The target is the bacterial HopJ type III effector protein.

Target sequence: MTPRQLIDRIRRGDGVTFADVLETIAAHYHYTPTAFANGLGARRFVNAAGENEGSCKIFAFARLHGLNEAETLALFGEHYRHVLDTPTGTDHRNIRTFMADGWAGIEFFGEALRPRR

Starting minibinder sequence: MTPKEAMDAAQAIEQSLEEKIFPYENQGIEDLASHPEYRKYKGELREIRAFMRALGKQFPEYDN

Computed backbone of the complex, before any changes:
């Protein structure tokens, strides 16, 4: 699947799987493990380079394509749906923090994704 | 097996490991770095990436 096809599915409200998103990113981008922060104020935390690489890839991809917060969350696929089903849960800290603080809380400390030629 | 087939197989293994690792990193497990299954998957991920780097160095057309 191409990035455009993936984004079109997200915008139509069609479901995606986490596997399809990872596969799409791997096929079209070179990935470099990269540290990033998520959250504002007391919620802010840093993911080290090599930690939470699925979140790293999805946030980097979504930023490159100018996706809004809802579109970005949809890229987590079944993991986002699980979070929606478990509003009192403490799992998926990156998803839950992004739901609270959105793009304002995301800061990359490098370039995680570079488009393939 | 051709170099292309080897690279494709390695990429599939890498993705399978990434899918397995993601839930572990997102379950709030205390002292995750010491968790045996997490350590195993992280170790395997490092190995397959090292293999892919070596293969890409030898066959640059597949490291696109």
């Amino acid at each position: 699947m191409t990035p455009r096809q993936l984004i079109d599915r997200i915008r139509r409200g069609d479901g995606v799987t986490f596997a399809d998103v990872l596969e799409t990113i791997a096929a079209h981008y070179h990935y470099t493990p990269t540290a990033f922060a998520n959250g504002l104020g007391a919620r802010r935390f840093v993911n080290a380079a090599g930690e939470n690489e699925g979140s790293c890839k999805i946030f980097a991809f979504a930023r490159l394509h100018g996706l809004n917060e809802a579109e970005t969350l949809a890229l987590f696929g079944e993991h986002y749906r699980h979070v929606l089903d478990t509003p009192t849960g403490t799992d998926h800290r990156n998803i839950r923090t992004f739901m609270a603080d959105g793009w304002a809380g995301i800061e990359f400390f490098g370039e995680a994704l570079r488009p393939r030629r | 097996m051709t170099p292309k087939e080897a690279m494709d197989a390695a990429q599939a293994i890498e993705q399978s490991l990434e899918e397995k690792i993601f839930p572990y990193e997102n379950q709030g497990i205390e002292d995750l770095a010491s968790h045996p299954e997490y350590r195993k998957y992280k170790g395997e991920l490092r190995e397959i990436r090292a293999f892919m780097r070596a293969l890409g160095k030898q066959f640059p057309e597949y490291d696109n």

All structures and outcomes described here are computed rather than measured, with the effect of each edit judged from a prediction of the complex.

## Mutant 1: N26Y

The edit N26Y, in the binder's first helix, ranks far worse than the starting design, which remains the current lead. N26 hydrogen-bonds to target N52, rests against target H92 and shares a backbone hydrogen bond with that histidine. The mutant cannot be placed reliably on the target, perhaps because tyrosine is too bulky for this site.

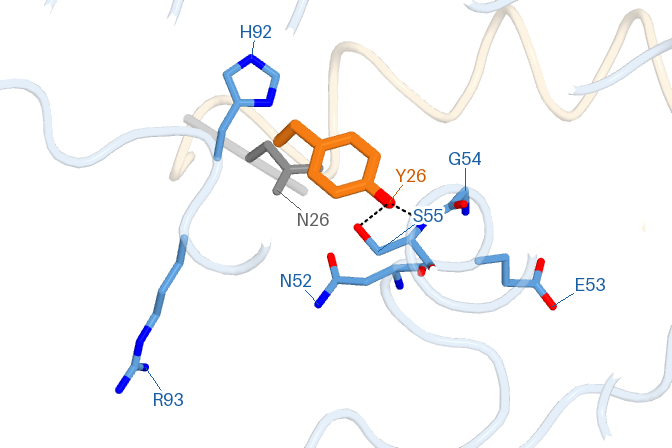
N26Y is shown near target N52, H92 and R93, with the old side chain in gray, the new one in orange and target residues in blue. Each close-up shows one of several predicted models, with close polar atoms joined by dashes; the text follows the consensus of the predictions, so the two can differ.

## Mutant 2: E18K

Reversing a first-helix charge with E18K is computed to be highly unfavorable. In the current lead, E18 forms a salt bridge with target K57 while lying near the like-charged target E53. No dependable binding mode emerges with lysine, suggesting that repulsion from K57 outweighs any attraction to E53.

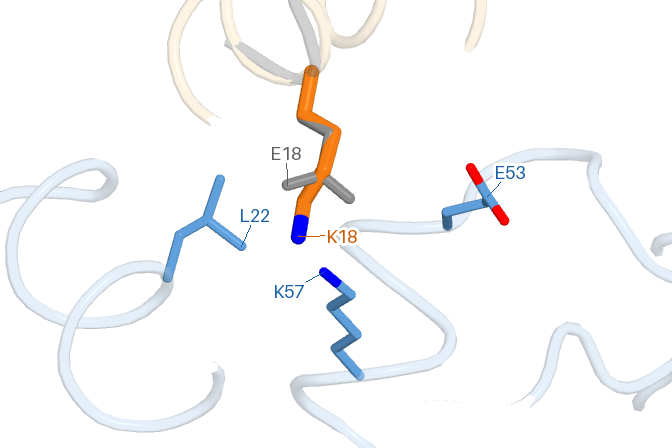
E18K is overlaid on the earlier design's pose, beside target L22, E53 and K57.

## Mutant 3: E18D

E18D is inferior by the score and is set aside. Aspartate keeps both the salt bridge to target K57 and the proximity to target E53, so the contacts alone do not explain the decline. Its shorter side chain may meet the lysine with poorer geometry.

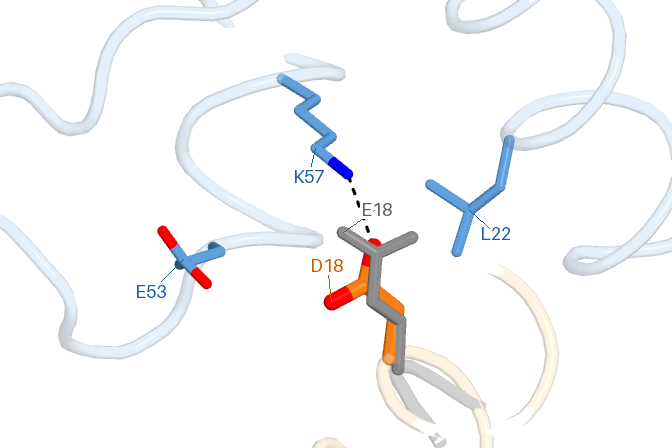
E18D appears with target L22, E53 and K57.

## Mutant 4: R49V

In the binder's second helix, R49V ranks far worse than the current lead. R49 forms a salt bridge with target E53 and sits near target K57, mirroring the arrangement at binder E18. Valine has neither the charge nor the reach to maintain that bridge, which may be why the modelled complex becomes uncertain.

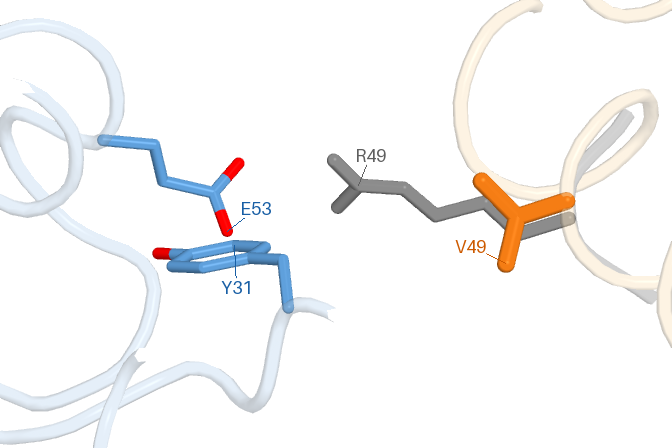
R49V is drawn beside target Y31 and E53.

## Mutant 5: E25L

The first-helix edit E25L is far inferior by the score. E25 lies against N52, in a target loop, and hydrogen-bonds to its backbone. A leucine side chain cannot form such a bond, a plausible reason why the prediction no longer settles on a trustworthy arrangement.

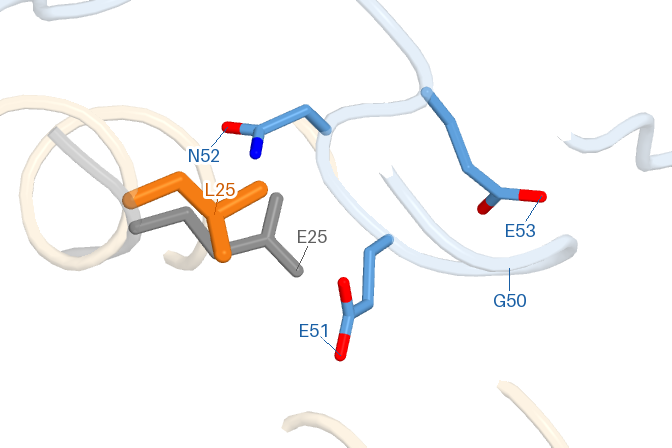
E25L is superimposed on the earlier design's pose, next to target G50, E51, N52 and E53.

## Mutant 6: E19L

E19L, also in the first helix, ranks far better and becomes the current lead. Whereas glutamate touches only target A19, leucine contacts both F18 and A19 on the same target helix. The gain probably comes from covering a nonpolar patch with a hydrocarbon side chain instead of a charge that prefers water. It occurs even though binder Q15 loses its hydrogen bond to the backbone of target E23.

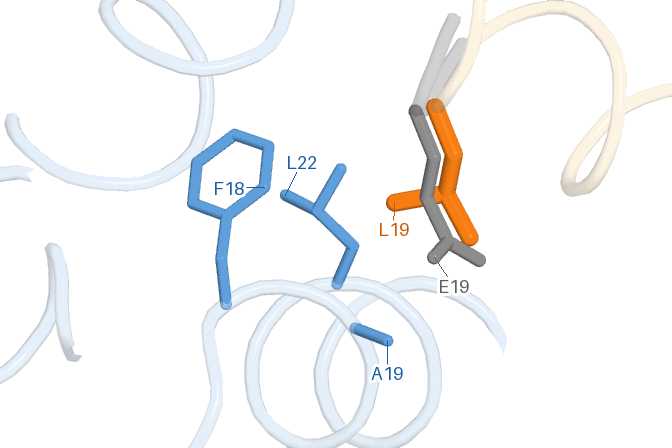
E19L is shown with target F18, A19 and L22.

## Mutant 7: Q15I

Adding Q15I, one helical turn away, is computed to be favorable, and the current lead now carries it alongside E19L. Glutamine hydrogen-bonds to the backbone of target A19 and leans on target E23. Isoleucine gives up that bond but lies along target L22, E23 and A26, while binder Q11 gains a hydrogen bond to the backbone of A26. The branched side chain appears to extend the nonpolar contact made by binder L19.

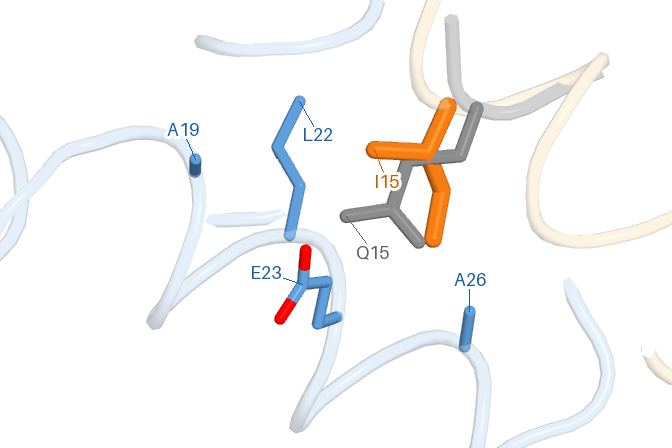
Q15I appears alongside target A19, L22, E23 and A26.

## Mutant 8: F59Y

F59Y leaves the ranking essentially unchanged and is not retained. Neither ring makes a consistent target contact from this binder loop, so the added hydroxyl has no evident partner across the interface.

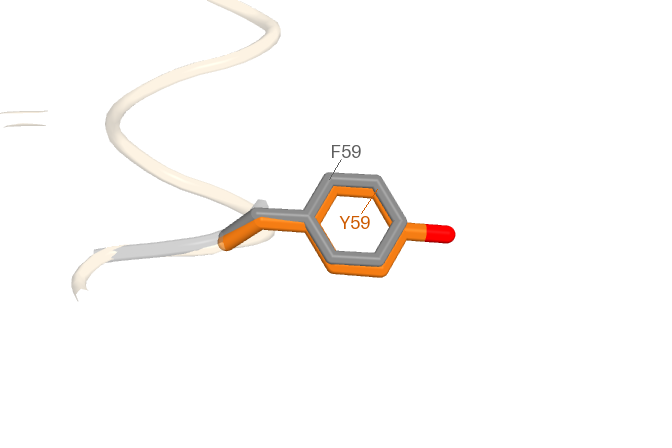
F59Y is shown with no target residue close enough to draw.

## Mutant 9: A6T

By the score, A6T is comparable to the current lead, which stays in place. Neither alanine nor threonine steadily engages the target from this early part of the first helix. Binder N64 picks up a contact with target R117, without apparent benefit.

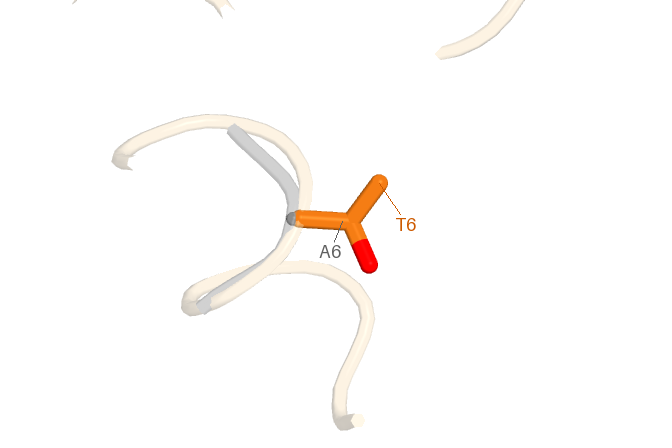
A6T is pictured with no target residue within drawing range.

## Mutant 10: Q58R

The second-helix edit Q58R is computed to be neutral and is not carried forward. Like glutamine, arginine has no persistent contact with the target here, which probably explains why the extra charge matters little.

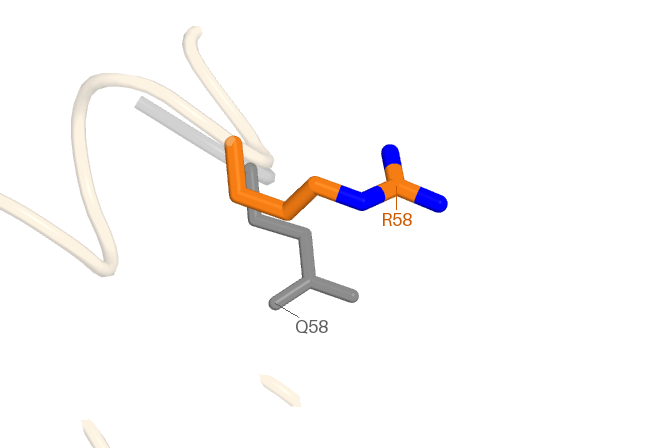
Q58R appears without target residues, as none lies near enough.

## Mutant 11: E18R

E18R ranks far worse than the current lead. It removes the first-helix carboxylate that pairs with target K57, and the binder's placement becomes unreliable, as with E18K. Together with the milder loss from E18D, this suggests that the position needs negative charge first and the length of glutamate second.

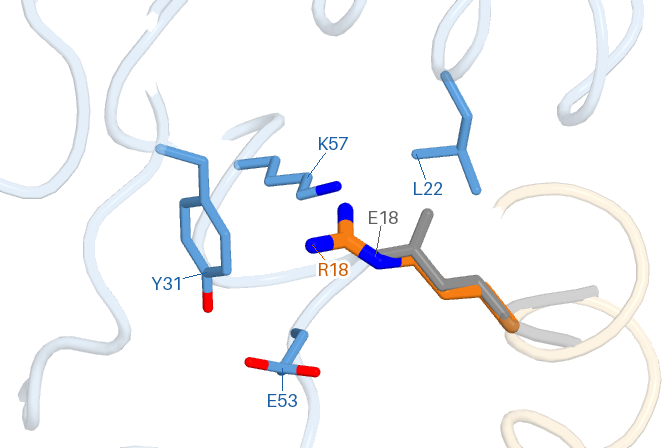
E18R is laid onto the earlier design's pose, with target L22, Y31, E53 and K57.

## Mutant 12: L19W

Enlarging binder position 19 through L19W gives a mutant that is inferior by the score. Leucine contacts target F18 and A19, but tryptophan keeps only A19, as the starting glutamate does. Hydrophobicity alone thus seems insufficient: the side chain probably must also fit against F18, which the rigid indole fails to do in the model.

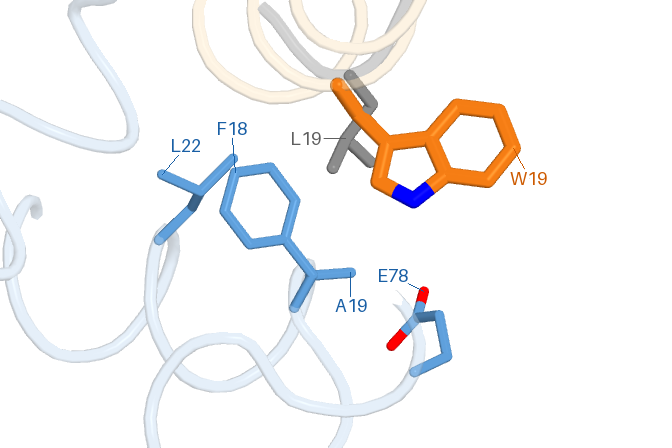
L19W is drawn with target F18, A19, L22 and E78.

## Mutant 13: F22N

The first-helix edit F22N is computed to be strongly unfavorable. Binder F22 nestles among target F18, G54, F76, H79 and H92. Asparagine still touches F18 and hydrogen-bonds to H79, but the other contacts disappear, as does the bond between binder N26 and target N52. A small polar group apparently cannot replace a ring in this largely aromatic pocket.

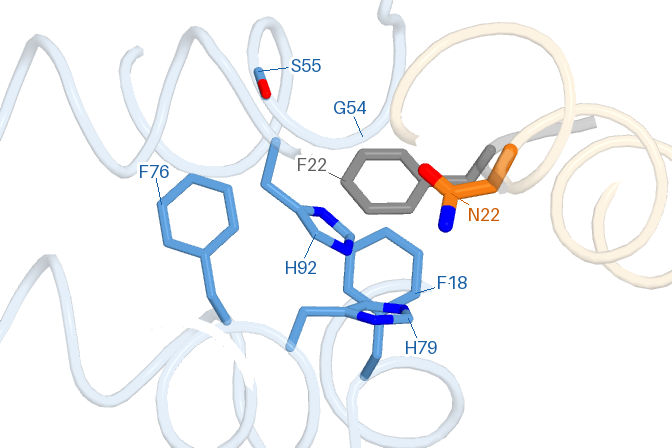
F22N is shown among target F18, G54, F76, H79 and H92.

## Mutant 14: N26T

N26T ranks about level with the current lead, which keeps asparagine. Threonine preserves the packing and backbone hydrogen bond with target H92 but lacks the bond to target N52. Elsewhere, binder F22 loses contact with target F76, and binder N64 meets target R117. The N52 bond therefore looks dispensable, supporting bulk as the likelier problem with N26Y.

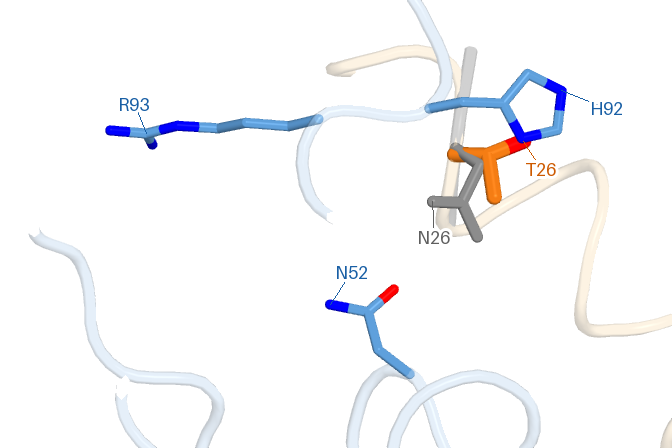
N26T appears beside target N52, H92 and R93.

## Mutant 15: D63R

Reversing the charge in the binder's terminal loop with D63R makes no appreciable difference to the ranking, and the edit is dropped. Aspartate only grazes target R116, and arginine brushes target H30 and R116. These contacts are presumably too marginal for charge to count.

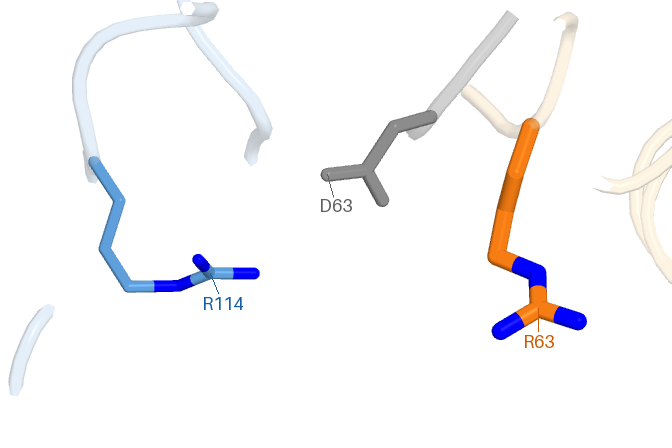
D63R is pictured with target R114.

## Mutant 16: R49W

By the score, R49W is far inferior to the current lead. Tryptophan trades the second helix's R49 salt bridge to target E53 for packing against target Y31, P33 and E53. Binder K42 forms its own bridge to E53, while binder I15 loses touch with target A26. The new contacts evidently do not compensate, and with R49V also faring badly, the charge of arginine seems important here.

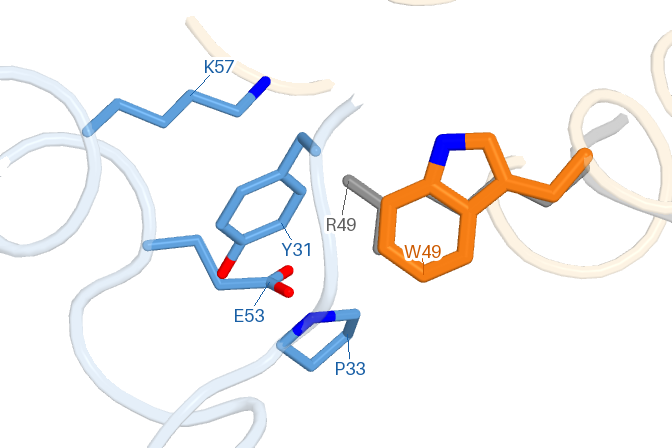
R49W is shown next to target Y31, P33, E53 and K57.

## Mutant 17: D63W

D63W is computed to be roughly neutral and is not adopted. A faint contact with target R116 gives way to equally faint ones with target H30 and R114. Like D63R, this points to a loop position that contributes little.

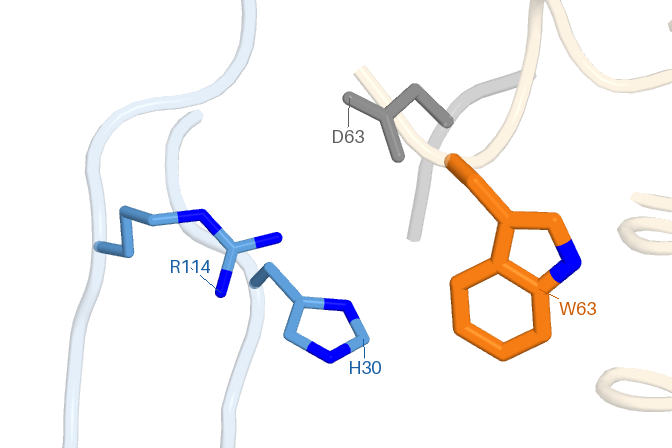
D63W is drawn near target H30 and R114.

## The resulting design and the target's preferences

The best design of the series combines E19L and Q15I. It ranks far better than the start, and its interface is predicted with confidence.

Final sequence: MTPKEAMDAAQAIEISLELKIFPYENQGIEDLASHPEYRKYKGELREIRAFMRALGKQFPEYDN

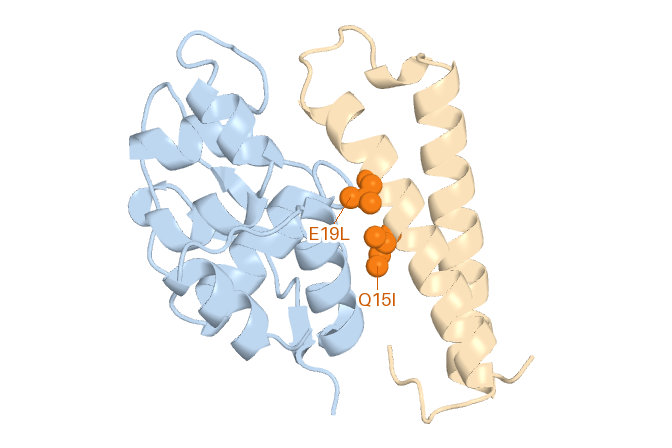
The whole final complex shows the target in pale blue and the binder in pale orange, with the side chains changed by Q15I and E19L as orange spheres.

The predictions favor a binder whose first helix presents medium-sized aliphatic side chains, I15 and L19, to the target helix running through F18, A19, L22 and A26, and places the ring of F22 among target F18, G54, F76, H79 and H92. Beside this nonpolar core, they favor complementary charges, with binder E18 facing target K57 and binder R49 facing target E53. Binder E25 supplies a hydrogen bond to the backbone of target N52, and position 26 suits a compact polar residue, asparagine or threonine, against target H92.

The edits tried at binder positions 6, 58, 59 and 63 have little computed effect. For predicted binding, the binder residues to avoid are a positive or shortened side chain at 18, glutamate or tryptophan at 19, a small polar residue at 22, leucine at 25, a bulky ring at 26, and nonpolar replacements for arginine at 49.